# Side chains at a minibinder's interface with apolipoprotein D

The binder covered a largely hydrophobic patch of strands and loops on apolipoprotein D from Pomacea canaliculata. It was 68 residues long and met this surface mainly through its first helix and first strand. All structures and changes in binding came from prediction, not measurement.

Target sequence: MPSAPDSIASRCQKSTPDCAPQGSEDHQMPADLKRRHNNYLGDWYEIFVFPNTFEAGKCIRARYSLKDNGRIRVFNRQIENGVEKQAIGEAFISDPSKPAQLSVRFTESSPYAPYWVVDTDYKTYSLIYSCQSILGLARFEFAWILSRNMTLRASIADGLKGKLTAFGVDVRHFVQTDQSGCPP

Starting binder: MDELIKIVLAIREVLKDEDFDIYIDKSRSSKDKRYITLYVYTSDGRTLRVKVEYNLNTGDVKLDIEEI

Predicted starting complex, target first:
């Protein structure tokens, strides 16, 4: 019987059933959700990332802030080919019993994508995993290691990669995000 | 998300396959287009390098597929 940590990776299947395996509880955000939710807000710098279609630049960062409707405003920035690019989206917790499993979108016409906070200490790092099954035909895996600073101690990053490996995720896909020479 | 849906549909149409794994290798964008390199693993065991040109204004997808 798989443990709860092992269930995150197994929920990313191309066909039904979806990415929701047995014991897919994420205890990174306990029942005191409001206080921990607020502690997650603010600035995060991307340190490591799985290659994706929307983050090809450098100086990639996110700011999370609380909206009047109780959802999270997602403000992402990057520099690609010397040009700052921005994206504004929205995130929320769709199932209060799973507070570390957020849903995110950047346009009103788009379906929400999963944003699963696998581990965070709120003050230093965050490990995010997202698995999207497209039409039951293909799956796309995304992952991020974020830091409150433009750098992150290698031992911490390696530990976070080890957590994903324990879930069966191939961490060799991680590439380091260029945070050099970035404007303030 | 709409971009990924259109890319997956384009790949399915060319491969006539309903079960494949896709990994994104890299991407870059210009003002009007996004260029994506994918690795596609088909149900019959082939590995394909797929270069995608996605038109950001129209949503049109062009594929260049090479078996490796």

## The first strand and the approach from the helix

The first step made the substitution F20D in the binder's first strand, where phenylalanine had rested on target A138 and formed a backbone hydrogen bond with L137. The modelled interaction got stronger, and this design became the current lead. D20 kept that bond, while new backbone bonds joined binder D19 to target L137, and binder D20 and I22 to target R139. Removing the ring may have let the backbones settle together.

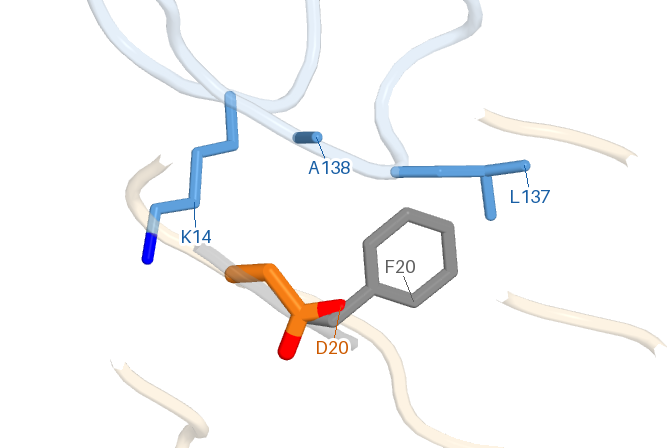
F20D is shown with the old side chain gray, the new one orange, and target K14, L137 and A138 blue. Each close-up shows one of several predicted models, with close polar atoms joined by dashes; the description keeps to bonds found in a majority of the models.

Next, R12L in the helix was paired with E18W in the following loop. Both original residues touched target L137. The predicted interaction became much weaker. The variant could not be placed reliably, so its contacts offered no explanation.

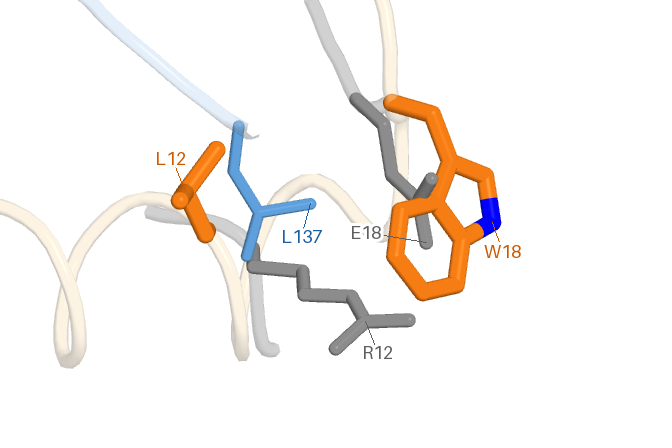
R12L and E18W appear beside target L137.

E18L alone replaced the loop glutamate lying against target L137. This weakened the modelled interaction. Leucine hardly reached L137, and binder D19 lost its backbone bond to that residue, suggesting that the loop had shifted without gaining hydrophobic contact.

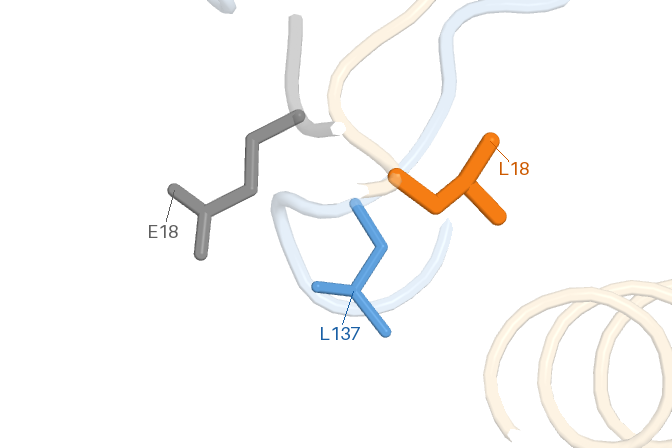
E18L is shown near target L137.

Y23N and D25L changed the first strand, where Y23 had touched target H173 and hydrogen-bonded to E141, and D25 had grazed target P51. Predicted binding was far weaker. N23 retained H173 but lost E141, while L25 remained peripheral. Losing either the ring or the negative charge could have been responsible.

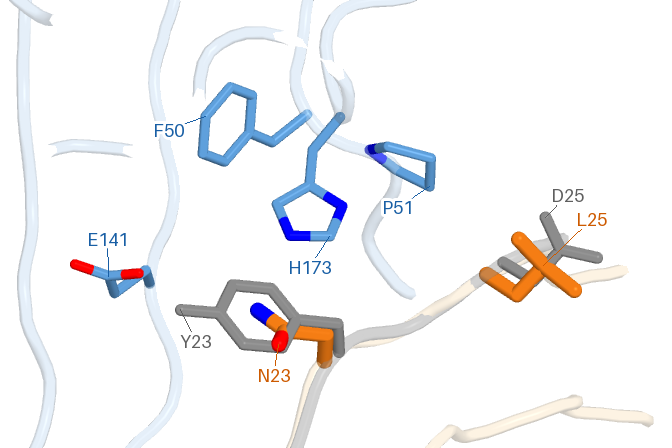
Y23N and D25L appear with target F50, P51, E141 and H173.

Farther along the strand, S29F replaced a serine that only brushed target E80 and N81. The computed interaction weakened sharply. The ring lay against target T53, F54, A56 and E80, but binder R34 lost its packing against T53. The added bulk may have displaced a more useful contact.

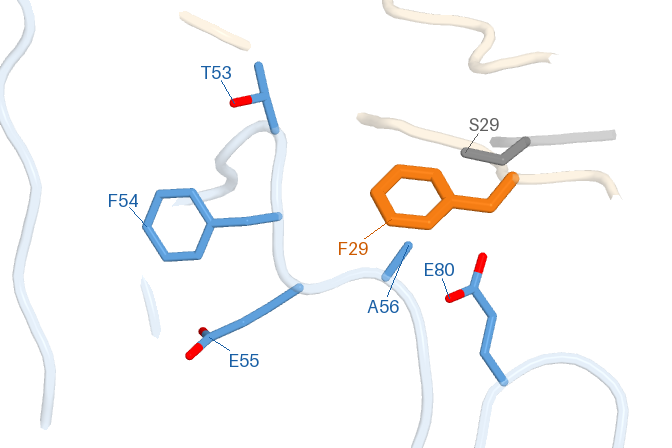
S29F is shown among target T53, F54, A56 and E80.

R12V exchanged the helix arginine resting on target L137 for a short, branched residue. The result was a much weaker modelled interaction, with no dependable binding arrangement. Valine's shorter reach, missing charge or poor fit to helices might have contributed.

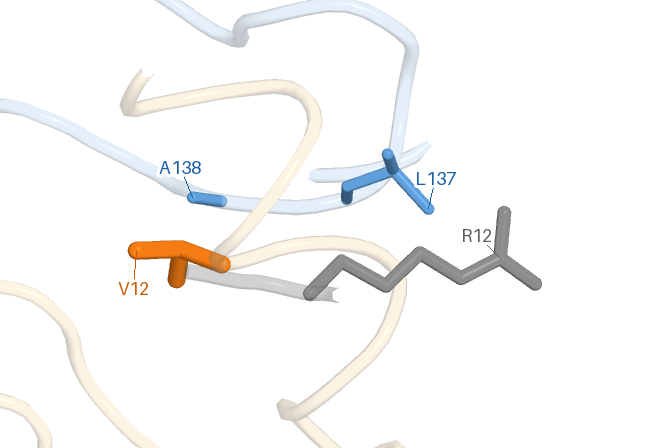
R12V is overlaid on the earlier design's pose beside target L137 and A138.

D25E lengthened the acidic strand residue at the fringe of target P51. The predicted interaction strengthened, and E25 joined D20 in the current lead. Glutamate still scarcely touched P51, so the contacts did not explain the gain.

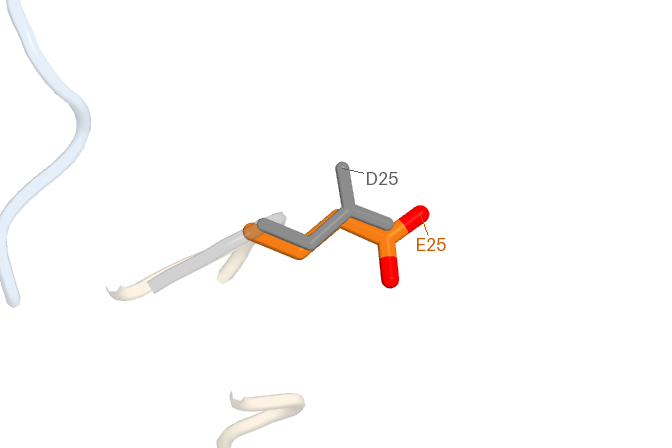
D25E is shown with no target residue close enough to draw.

## The face over target F140

L4Y altered a helix leucine that sat against target I134 and F140. Modelled binding stayed about the same, and the substitution was not kept. Tyrosine left I134, touched target F140 and F142, and hydrogen-bonded to T53, while binder I24 lost F142. These gains and losses plausibly cancelled.

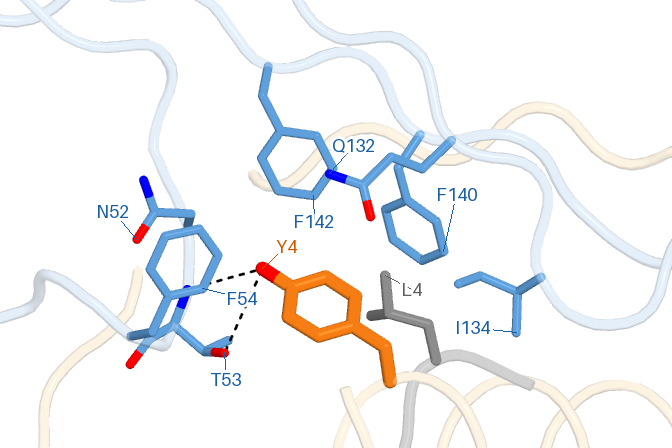
L4Y appears with target residues including T53, I134, F140 and F142.

The next step combined E3V in the helix with I22F in the strand. E3 had skimmed target T53, while I22 had contacted target A138 and F140 and bonded to the backbone of R139. The modelled interaction became far weaker. V3 stayed marginal, and F22 kept its packing, but backbone bonds were lost at binder positions 19, 20 and 22. The ring may have pushed the chains apart, although E3V was not separately tested.

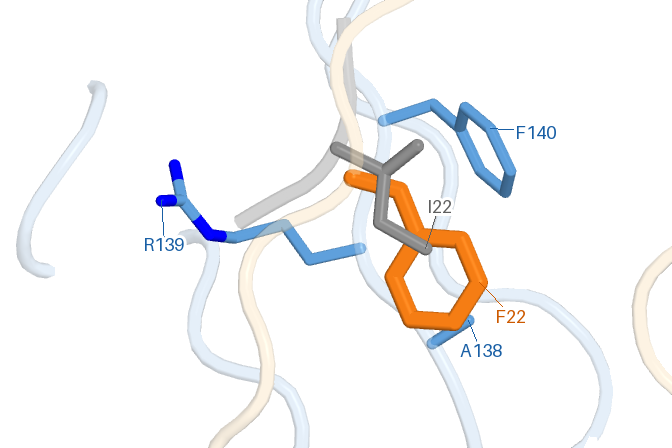
I22F is shown against target A138, R139 and F140.

I22Y and I24M replaced the strand isoleucines, which had touched target A138 and F140, and P51, N52 and F142, respectively. Predicted binding weakened greatly. Y22 preserved the old contacts, while M24 exchanged target F142 for T53 and F140. Little contact was lost, so a poorer fit of shapes was only a tentative explanation.

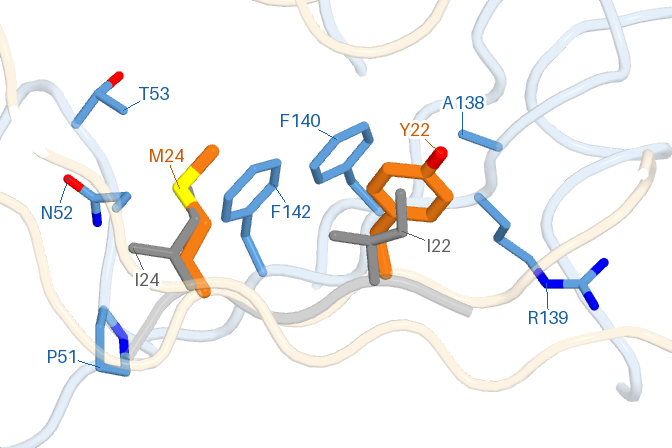
I22Y and I24M appear with target residues including P51, T53, F140 and F142.

V8F enlarged a helix valine nestled among target I134, L137, A138 and F140. A weaker modelled interaction followed. F8 lost F140, and binder L4 and I22 lost target I134 and A138, respectively. The space probably suited a small hydrophobic group better than a ring.

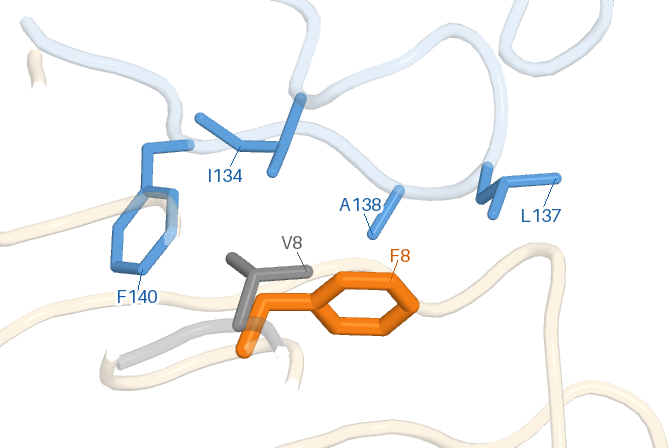
V8F is shown among target I134, L137, A138 and F140.

I22S came with the reversal E25D. I22 had covered target A138 and F140, while E25 had only approached P51. The computed interaction was much weaker, and the binder's placement was uncertain. Serine probably removed useful hydrophobic surface, but the step also undid an earlier gain.

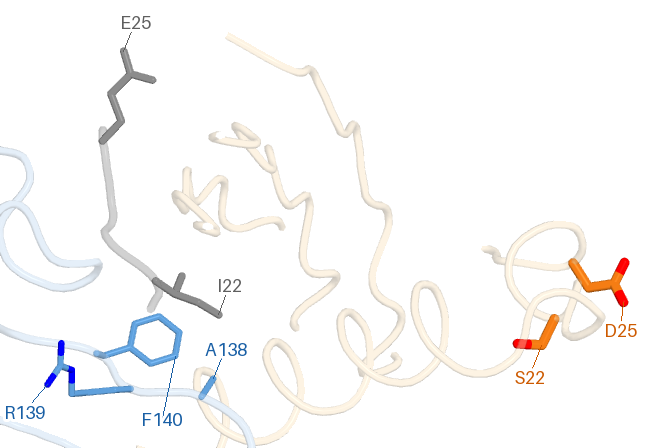
I22S and E25D are overlaid on the earlier design's pose near target A138, R139 and F140.

## The flanks at target T53 and L137

E3D shortened the helix glutamate grazing target T53, and D19I replaced a loop aspartate whose backbone bonded to target K14 and L137. The modelled interaction grew stronger, and both substitutions entered the current lead. D3 hydrogen-bonded to T53, I19 lightly touched target L137 and A138, and binder L4 and I24 gained target F142 and F140, respectively. These gains may have outweighed the backbone bonds lost at binder positions 19 and 20, though neither substitution could be credited alone.

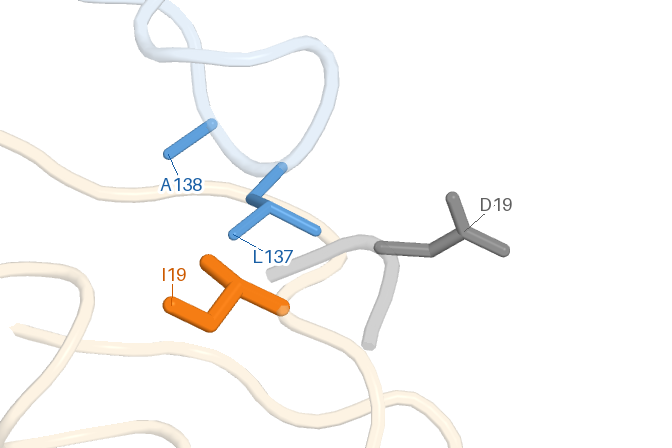
D19I is shown near target L137 and A138, with the old binder overlaid on the new pose.

Y23E removed the ring beside target H173, while I36T changed a second-strand isoleucine touching target T53. Together they weakened predicted binding. T36 retained T53, but E23 barely reached H173. Reduced packing there was a possible cause, inseparable from the effect of I36T.

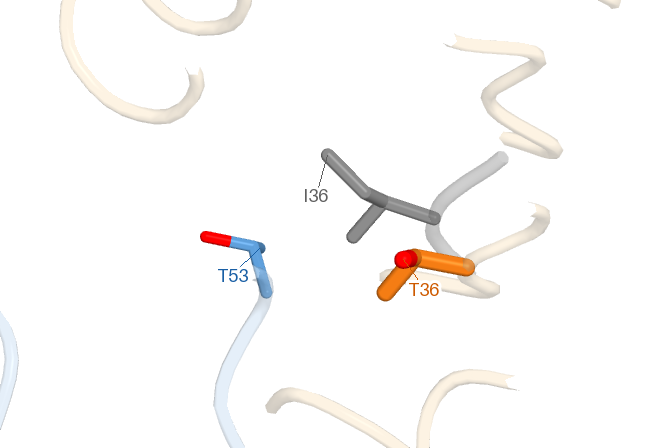
I36T appears beside target T53.

R12L was then tried alone, replacing the arginine against target L137. The modelled interaction weakened substantially. Leucine still touched L137, but binder V8 lost it, and binder L4 and I24 lost target F142. Arginine's length or charge may have helped seat the helix.

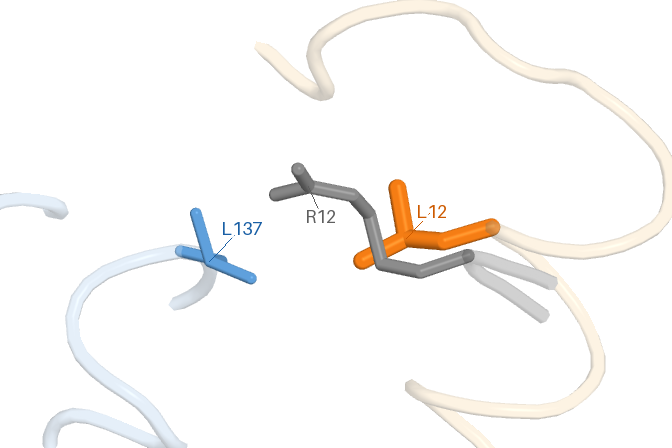
R12L is shown next to target L137.

## Along the target strand from R139 to F142

L4Y was tested again in the current lead, where leucine contacted target I134, F140 and F142. Predicted binding was essentially unchanged, so leucine stayed. Tyrosine kept those partners, reached target F54 and bonded to the backbone of T53. Contacts lost by binder M1 and R12 may have offset the additions.

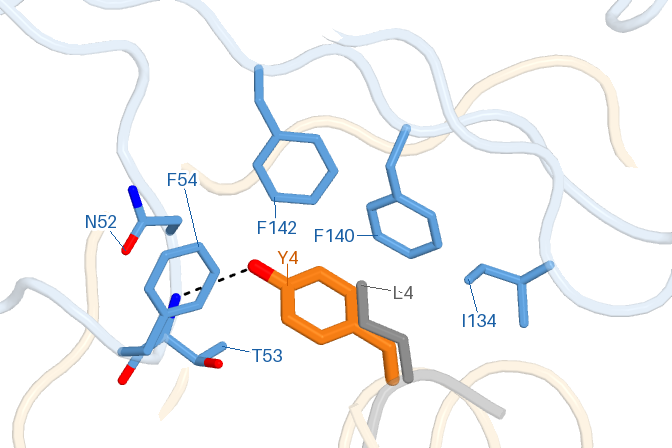
L4Y appears among target N52, T53, F54, I134, F140 and F142.

L4M put a flexible chain in place of the same leucine on target I134, F140 and F142. This left the computed interaction far weaker. Methionine retained only F140, and binder D3 lost its bond to target T53. A slender side chain apparently bridged this patch less well than a branched or aromatic one.

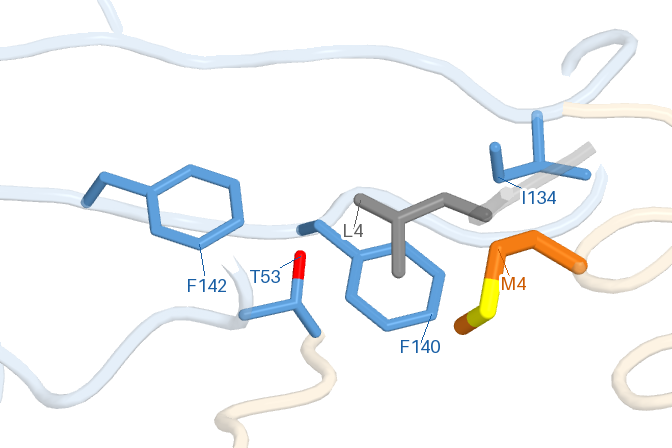
L4M is shown with target T53, I134, F140 and F142.

D21S replaced a strand aspartate in slight contact with target R139. The modelled interaction got much weaker. Serine lay against R139, while binder D3 lost its bond to target T53 and binder L4 lost target I134. The negative charge may have helped orient the binder near R139, although no salt bridge had linked them.

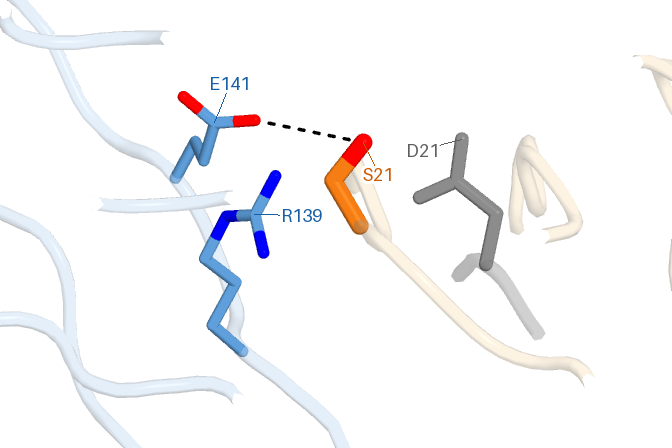
D21S appears near target R139 and E141.

## The whole interface

The best design carried E3D, D19I, F20D and D25E. Its modelled interaction was far stronger than that of the starting binder, and its interface was confidently predicted.

Final binder: MDDLIKIVLAIREVLKDEIDDIYIEKSRSSKDKRYITLYVYTSDGRTLRVKVEYNLNTGDVKLDIEEI

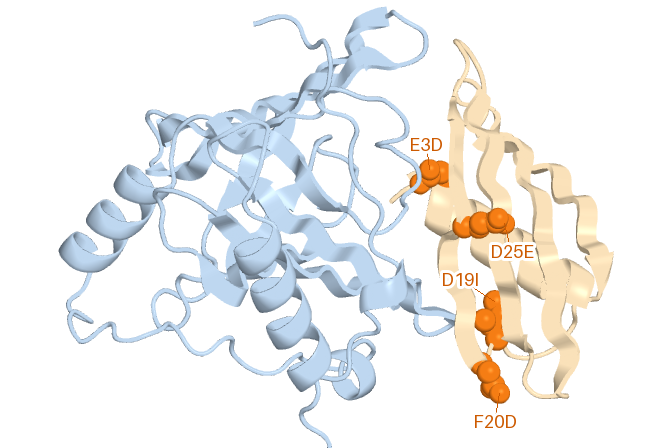
The final complex shows the target in pale blue, the binder in pale orange, and side chains differing from the start as orange spheres.

The predictions favored a compact hydrophobic face, with binder L4, V8, I22 and I24 covering target I134, L137, F140 and F142. Position 4 accepted leucine or tyrosine but not methionine, and position 8 preferred valine to phenylalanine. Replacements of I22, Y23 and I24 all fared worse, though each came with a second substitution.

Around that face, the predictions favored arginine at binder position 12, a small serine at 29, aspartate at 20 and 21, and glutamate at 25. D3, bonded to target T53, was favored together with I19. They argued against crowding positions 8 and 29 with rings or removing the charges at 12 and 21, even when the replacement still touched the target.